# Mutating a minibinder against a Mut7-C domain-containing protein

The target was a bacterial ubiquitin Mut7-C domain-containing protein, or possibly one domain of it.

Target sequence: MKVRVKLIATYRSLLPPGTEGNTVEVDVPPGSTVADVLSRFGVPLDETSVIVLNGLTVEKDTVLSDGDEVSAFSAIAGGTLQNSMM

Starting binder: MTLNDVKEMAEFIKEQSRKNPQELDYLFYRLYMSVLVETGDEEMLRYVMKSYPEAWDEVMELLKQQ

Structure prediction before any mutation:
Amino acid sequence: MKVRVKLIATYRSLLPPGTEGNTVEVDVPPGSTVADVLSRFGVPLDETSVIVLNGLTVEKDTVLSDGDEVSAFSAIAGGTLQNSMM
Amino acid sequence: MTLNDVKEMAEFIKEQSRKNPQELDYLFYRLYMSVLVETGDEEMLRYVMKSYPEAWDEVMELLKQQ
């Protein structure tokens, strides 16, 4: 299946060299998760990344569907270990 | 982090919140706190605040409690 990965702001540098814009399409097996896709680019999979799918902040183990666009940006505050200790 | 980074993130958050408005306060809170911690730049912080004035009062109340 095909999904799009949109990396913005400081994560833009994690896109392959020569990428036009901020979005790249990848082929992944059906049943692939956000973590499976984002790890290909070296996106941190902890609270320092904000991950958005269909207007929702999602967890890294969320299963993707064909044609989905997963987006990420860096937010080093408000979502660190302290947030996970609630 | 640059002002262009902040503008790009704020624009993205506004677009995504149209699909789910309840995420908007949290996403702008994350953006504001990250700009504060990384730069402390007053112009960038002001840009974030004006990008979503409707929810800003609630975000500021959360910040004052921290």

All structures and effects on binding described here were computed rather than measured, so they remain predictions.

## Round 1: E23M/A55S/V59I

Predicted affinity increased with the binder mutations E23M/A55S/V59I, and this variant became the working design. In helix 2, binder E23 had rested against target L56 and hydrogen-bonded to target T57. Methionine gave up that bond but packed against both residues, plausibly a good match for their nonpolar surfaces. Binder positions 55 and 59, in helix 3, made no lasting target contact, though an indirect contribution could not be excluded.

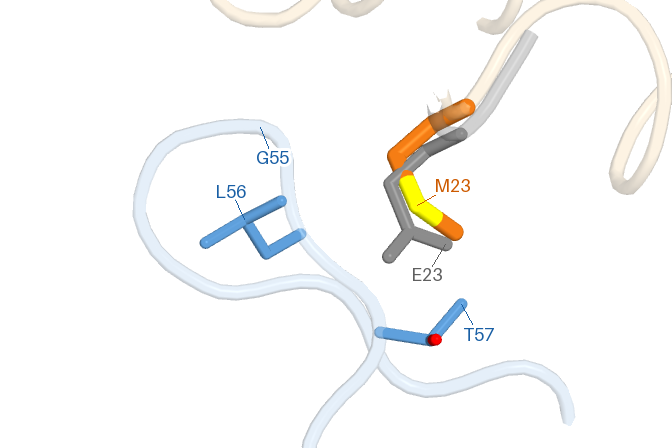
E23M is shown with the old side chain in gray, the new one in orange, and target G55, L56 and T57 in blue. Each close-up shows one of several predicted models, with close polar atoms joined by dashes; the discussion ignores those that don't recur across predictions.

## Round 2: Q22R/M49R/P53D

Q22R/M49R/P53D made the design more likely to bind, by the model, and all three mutations were carried forward. Binder Q22 had only grazed target L56, and none of the new side chains steadily touched the target. Elsewhere, binder E15 gained a salt bridge with target K6, while binder N20 lost a hydrogen bond to the backbone of target N54. The benefit was therefore probably indirect.

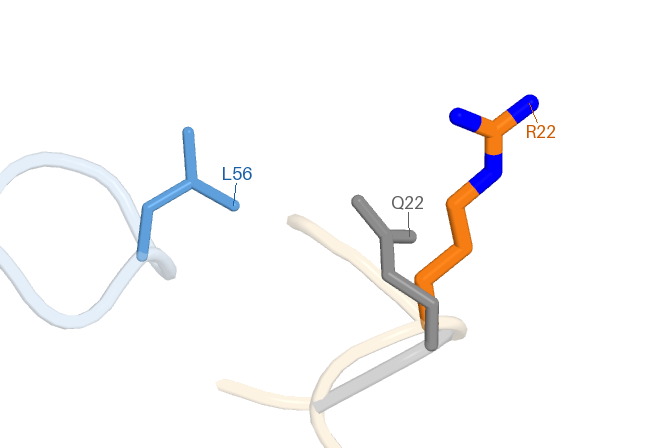
Q22R is shown with target L56.

## Round 3: M9H/R30D

With M9H/R30D, predicted affinity decreased sharply, and the binder could not be placed reliably. Binder R30 had hydrogen-bonded to the target backbone at E47, A75 and A77 while lying against V50, A75, G78 and G79. Aspartate has neither arginine's reach nor its side-chain hydrogen-bond donors. Histidine also brought polarity where binder M9 had met target A9 and F73, so either mutation could have hurt.

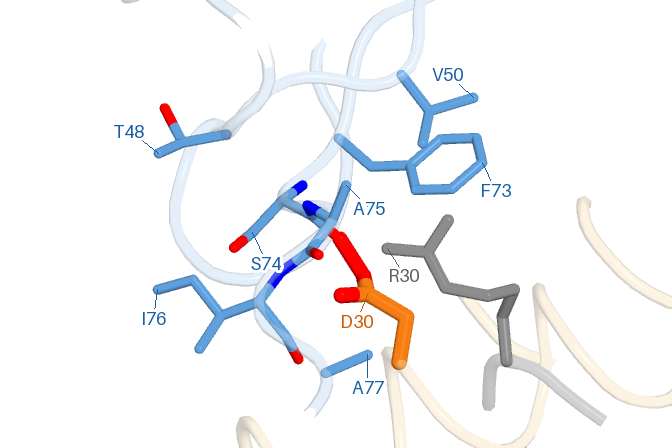
R30D is shown with target residues including V50, A75 and A77.

## Round 4: F12P/Y29E/S34I

The F12P/Y29E/S34I variant was far less likely to bind, by the model, and its position on the target was uncertain. Binder F12 had covered target K6, I8, V52, S71 and F73; proline removed that ring and may have distorted helix 1. Isoleucine lacked the hydroxyl of binder S34, which had hydrogen-bonded to the backbone of target I76 and A77. Glutamate replaced the tyrosine lying on target G78.

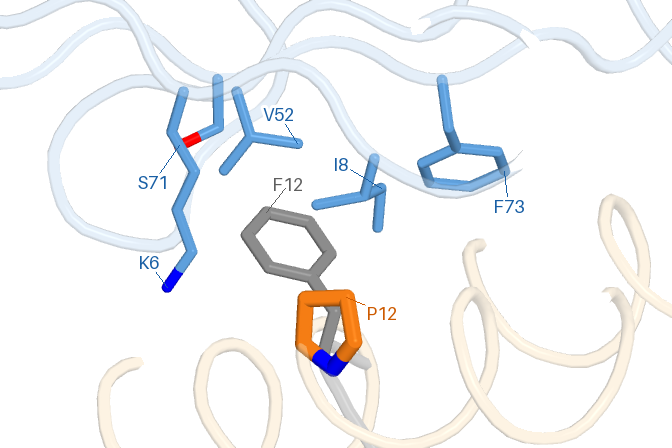
F12P is overlaid on the earlier design's pose, with target K6, I8, V52, S71 and F73.

## Round 5: D5H/R30N/S34L

D5H/R30N/S34L caused a large decrease in predicted affinity, leaving no dependable binding arrangement. Binder R30 and S34 had both engaged the backbone of the target's A75–A77 loop. Asparagine was probably too short to stand in for arginine, and a leucine side chain cannot form hydrogen bonds. The effect of replacing binder D5, beside target A9, could not be separated out.

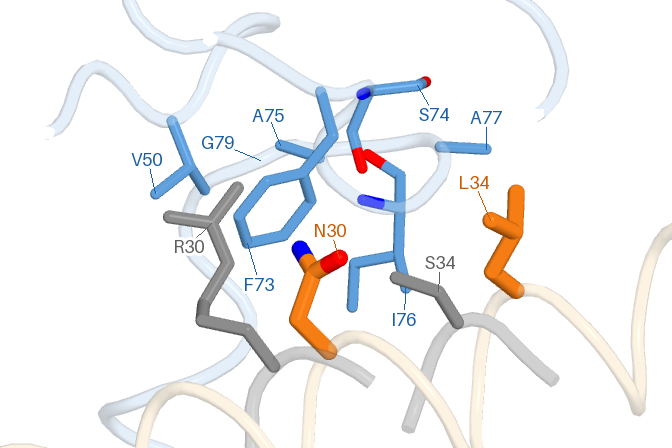
R30N and S34L are shown with target residues including V50, A75, I76 and A77.

## Round 6: D5L/M9L/I13S

Predicted affinity decreased steeply after D5L/M9L/I13S. Binder L5 still touched target A9, and binder L9 added target I8 to its contacts with A9 and F73. Serine, however, lost the contact binder I13 had made with target F73. Packing shifted elsewhere: binder M23 and L27 reached target V52 and F73, respectively, while packing on target K6 and G55 diminished. A small polar residue may have covered the F73 ring poorly, and the new contacts evidently did not compensate.

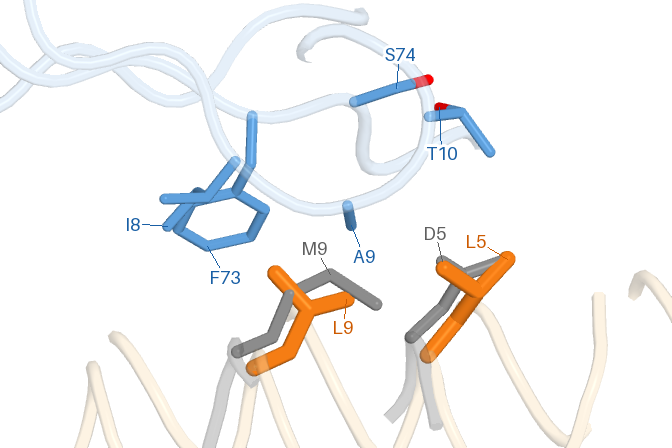
M9L and D5L are shown with target residues including I8, A9 and F73.

## Round 7: D5G/F12E/Q16D

By the model, D5G/F12E/Q16D left the design much less likely to bind. No trustworthy complex emerged. F12E put a charge where a ring had covered a largely hydrophobic patch. Q16D shortened and charged a side chain that had lain against target V52 and G55 and hydrogen-bonded to the latter's backbone. Glycine may also have loosened the start of helix 1.

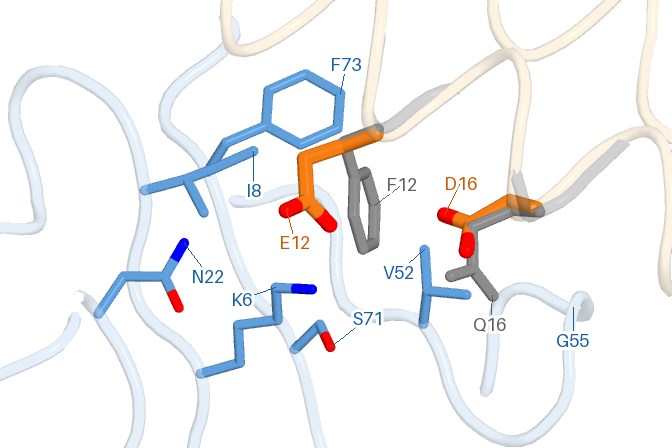
F12E and Q16D are overlaid on the earlier design's pose, with target residues including I8, V52, G55 and F73.

## Round 8: Y26E/R30K

Y26E/R30K greatly decreased predicted affinity. Binder K30 kept the positive charge and touched target V50, but made none of arginine's hydrogen bonds to the target backbone. Binder Y29 also lost contact with target G78, and binder S34 lost its bond to target A77. In exchange, binder E26 hydrogen-bonded to target T57, where tyrosine had packed, and binder V37 reached target L81. This suggested that arginine's broad guanidinium group offered something that charge alone could not.

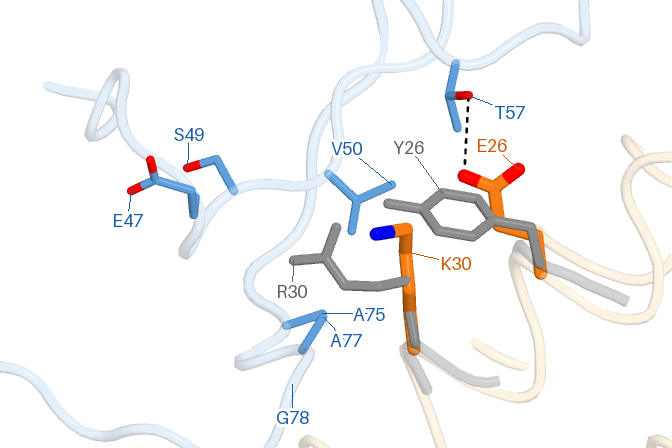
R30K and Y26E are shown with target residues including E47, V50, T57 and A77.

## Round 9: Q16R/R30A/E38M

Binding became far less likely, by the model, with Q16R/R30A/E38M, and the binder's placement was unresolved. Alanine removed nearly all of the side chain that had bridged the target's E47 and A75–A77 loops. A bulkier residue beside target V52 and G55, or methionine beside target I76, may have added to the loss.

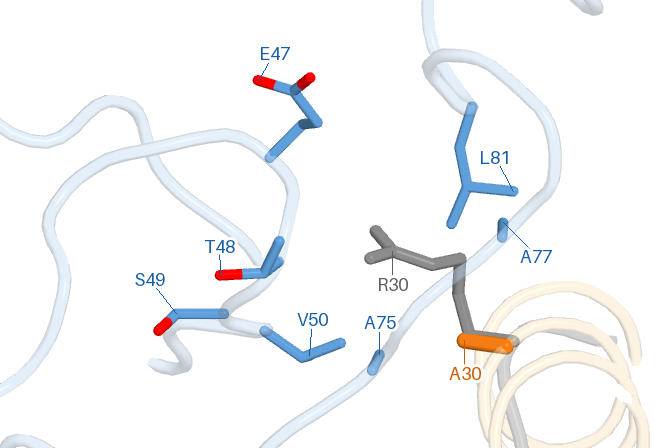
R30A is shown with target residues including E47, V50, A75 and A77.

## Round 10: Q16M/M23E

Predicted affinity was essentially unchanged by Q16M/M23E, so the working design kept Q16 and M23. Binder M16 still packed against target V52 and G55 but lost the hydrogen bond to the G55 backbone, which binder N20 now supplied. The restored binder E23 touched target L56 and T57 and hydrogen-bonded to both the side chain and backbone of T57. Either both positions tolerated polar and nonpolar residues of similar length, or opposing effects cancelled.

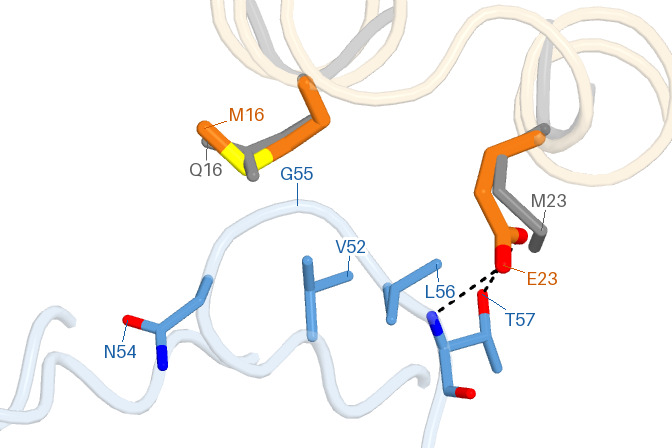
M23E and Q16M are shown with target V52 and N54–T57.

## Round 11: L24F/W56F

L24F/W56F increased predicted affinity, and both mutations joined the working design. Neither binder position, 24 in helix 2 or 56 in helix 3, made sustained contact with the target before or after. The contacts did not explain the gain, although altered packing between the binder's helices was one possibility.

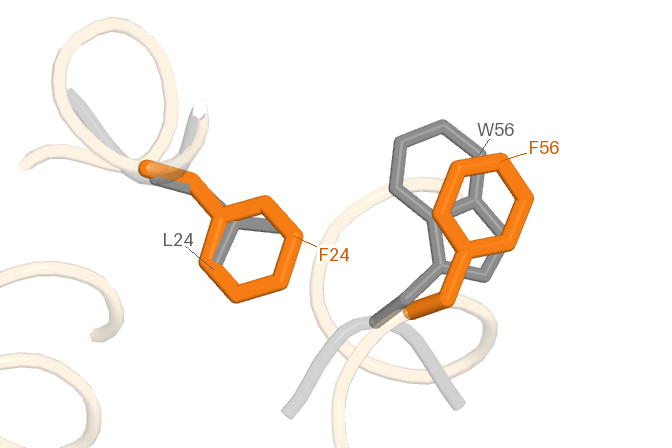
L24F and W56F are shown, with no target residue close enough to draw.

## Round 12: F28L/S34M/Y52L

The design carrying F28L/S34M/Y52L was much less likely to bind, by the model. Binder M34 still touched target A75 but lost serine's hydrogen bonds to the target backbone at I76 and A77. Binder R30 lost its bond to A77 too, and binder F12 and I13 no longer met target K6 and F73, respectively. Methionine may have crowded the loop, though the other mutations, outside the interface, could have disturbed the binder's fold.

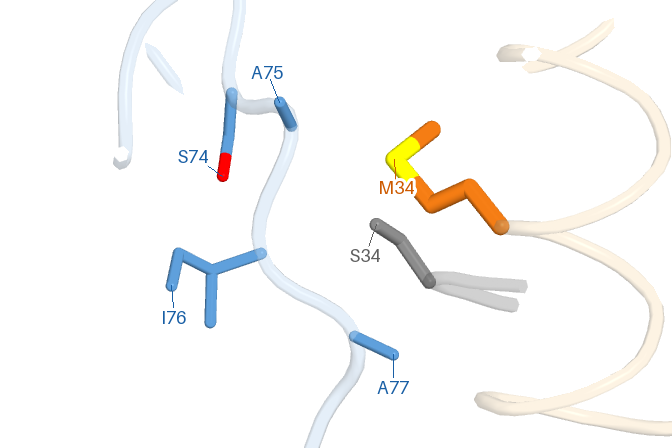
S34M is shown with target S74–A77.

## Round 13: E8L/Y26S/Y29M

A large decrease in predicted affinity followed E8L/Y26S/Y29M, and the complex was too uncertain to interpret. Binder E8 had touched target I8 and hydrogen-bonded to the backbone of target A9, a bond leucine's side chain could not make. Binder Y26 and Y29 had rested on target T57 and G78, respectively. These supporting contacts may have mattered collectively, since keeping binder F12, R30 and S34 was not enough.

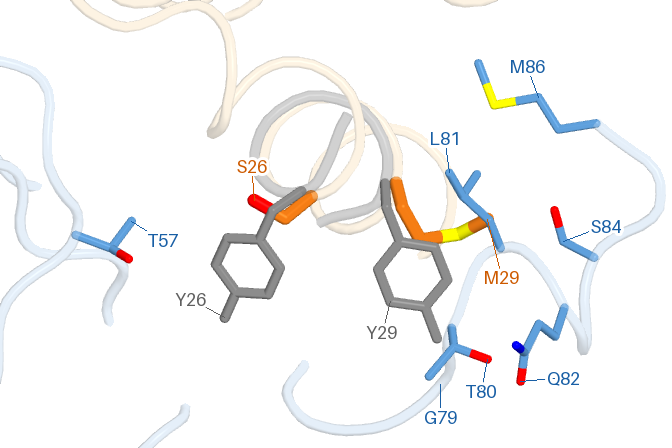
Y29M and Y26S are shown with target residues including T57, G79 and L81.

## Round 14: F12P/Q16Y/S34F

F12P/Q16Y/S34F made binding far less likely, by the model, with no clear placement for the binder. Proline again took the aromatic ring from the middle of helix 1. Meanwhile, large rings replaced binder Q16 and S34, which had approached the target backbone closely enough to hydrogen-bond. Both lost packing and crowding were plausible causes.

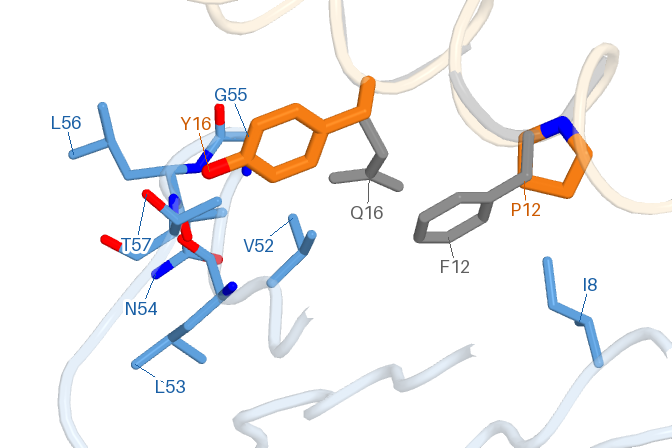
F12P and Q16Y are overlaid on the earlier design's pose, with target I8 and V52–T57.

## Round 15: E15R/Y26F/R30F

Predicted affinity decreased greatly with E15R/Y26F/R30F, and the new contacts could not be read reliably. E15R reversed the charge that had paired with target K6, and R30F removed the donors that had bound the target backbone. Both seemed likelier causes than Y26F, which preserved the ring that had touched target T57.

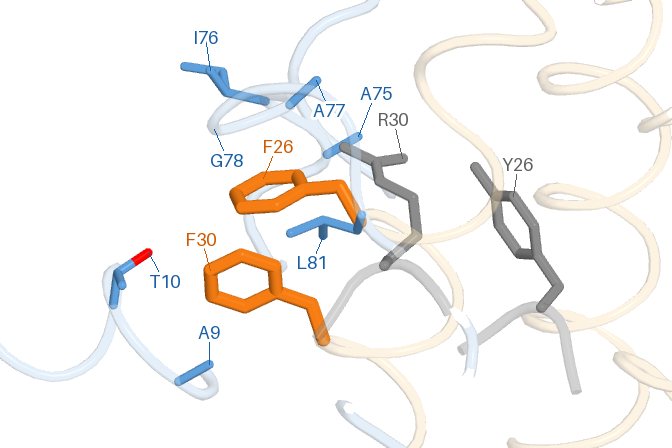
R30F and Y26F are shown with target residues including A75–G78 and L81.

## Round 16: Q16Y/S34V

With Q16Y/S34V, the design was much less likely to bind, by the model, and no convincing complex was found. Valine is only modestly larger than serine, but it is branched and has no hydroxyl to offer the backbone of target I76 and A77. Tyrosine may also have been too bulky beside target V52 and G55, where flexible methionine had been accommodated.

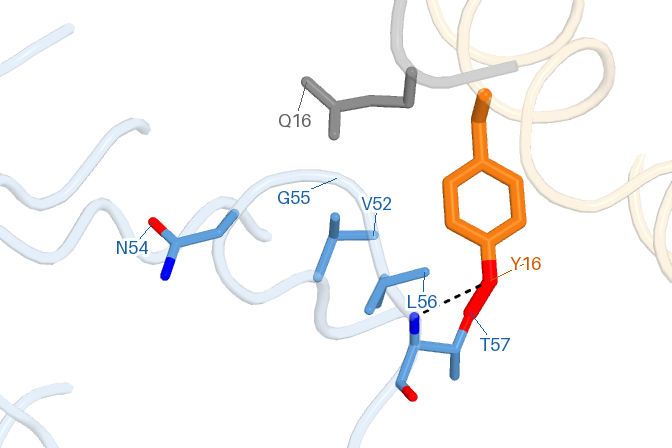
Q16Y is shown with target V52 and N54–T57.

## Round 17: Y26S/Y29Q/R30L

Y26S/Y29Q/R30L sharply decreased predicted affinity. Binder L30 packed against target V50 and A75 without arginine's hydrogen bonds, and neither tyrosine replacement held a target contact. Binder S34 lost its bond to target I76, binder V37 its packing there, and binder I13 its contact with target F73. Hydrophobic contact at position 30 apparently could not sustain the interface, at least without the tyrosines.

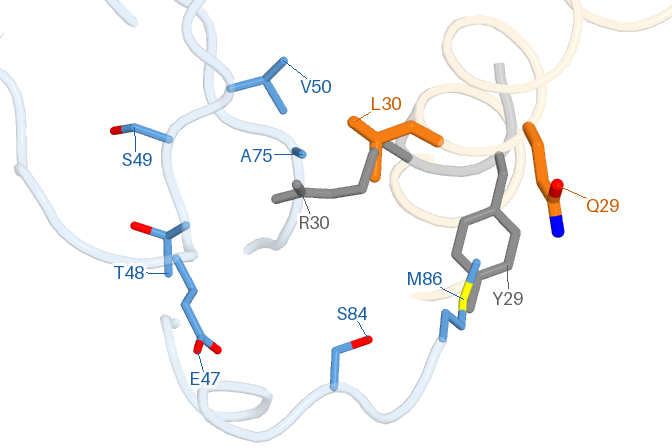
R30L and Y29Q are shown with target residues including E47, V50 and A75.

## Round 18: E8V/F12M/E38W

By the model, the E8V/F12M/E38W variant was far less likely to bind, and its orientation remained doubtful. Methionine kept binder position 12 hydrophobic but may have covered target I8, V52 and F73 less well than a flat ring. Valine could not reproduce glutamate's hydrogen bond to target A9, and tryptophan added considerable bulk at the position that had faced target I76.

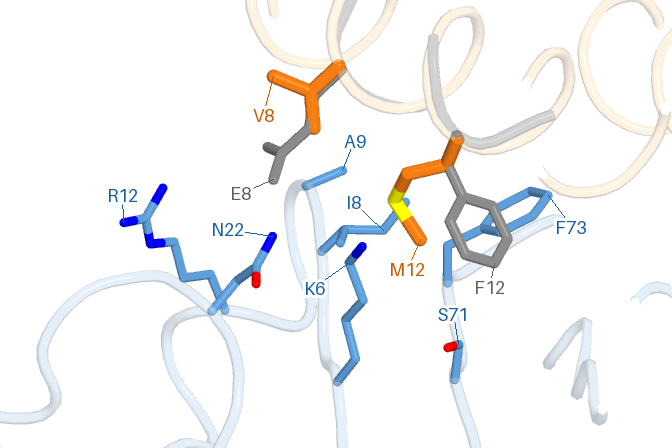
F12M and E8V are overlaid on the earlier design's pose, with target residues including I8, A9 and F73.

## Round 19: M9F/Q16E/E38D

M9F/Q16E/E38D produced a steep decrease in predicted affinity. Binder E16 kept glutamine's contacts but placed a negative charge near target E69. Binder F9 touched target F73 but no longer A9, while binder D38 stayed against target I76. Binder I13 also parted from target F73, and binder S34 lost its bond to target A77. Charge repulsion and disturbed packing could both have contributed.

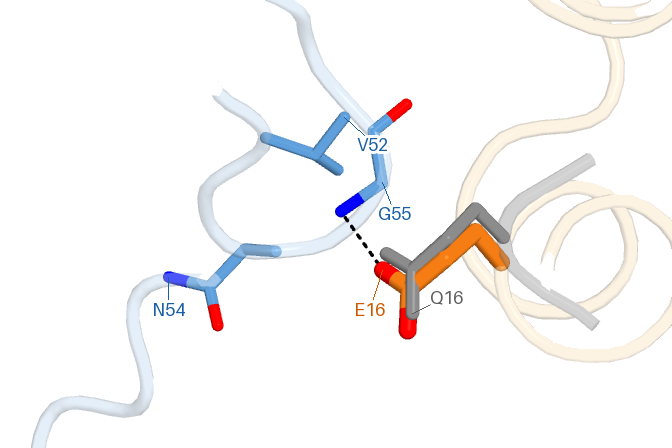
Q16E is shown with target V52, N54 and G55.

## The resulting design

The best design came from round 11 and carried Q22R/E23M/L24F/M49R/P53D/A55S/W56F/V59I. By the model, it was far more likely to bind than the starting design, and its interface was confidently predicted. Among its new residues, only M23 steadily touched the target.

Final binder: MTLNDVKEMAEFIKEQSRKNPRMFDYLFYRLYMSVLVETGDEEMLRYVRKSYDESFDEIMELLKQQ

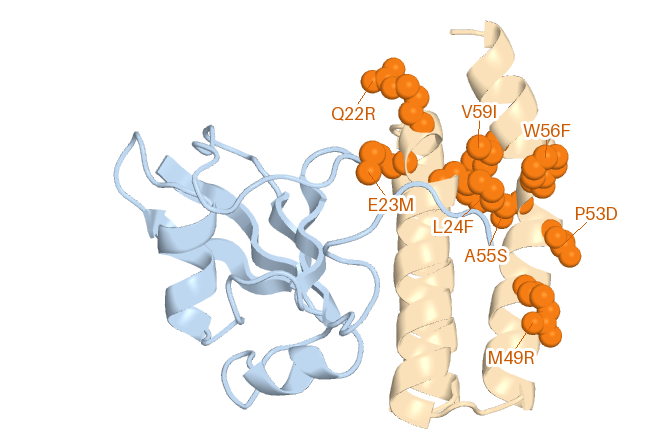
The whole final complex is shown with the target in pale blue, the binder in pale orange, and side chains that differ from the start as orange spheres.

## What this target wants from a binder

The predictions favored hydrophobic cover for the target's strands, combined with hydrogen bonds to its loop backbones. Because mutations always came in groups, each preference for a single position remained an inference.

In binder helix 1, they favored aromatic F12 over target I8, V52 and F73, with nonpolar M9 and I13 also against F73. Around that patch, binder E8 hydrogen-bonded to target A9 and binder E15 paired with target K6. A flexible, uncharged side chain, glutamine or possibly methionine, suited binder position 16.

In helix 2, they favored arginine at 30 and small, polar serine at 34, both bonding to the backbone of the target's A75–A77 loop. Every variant that replaced binder F12, R30 or S34 had much lower predicted affinity. Binder Y26, Y29, M33, V37 and E38 supplied surrounding contacts, while position 23 appeared to accept methionine or glutamate.

The changes to avoid, by these predictions, were losing the ring at binder position 12, replacing R30 even with lysine, putting a larger nonpolar residue at 34, and adding a charge or ring at 16. The predicted gains came from keeping the central contacts intact while changing residues at the edge of the interface or away from it.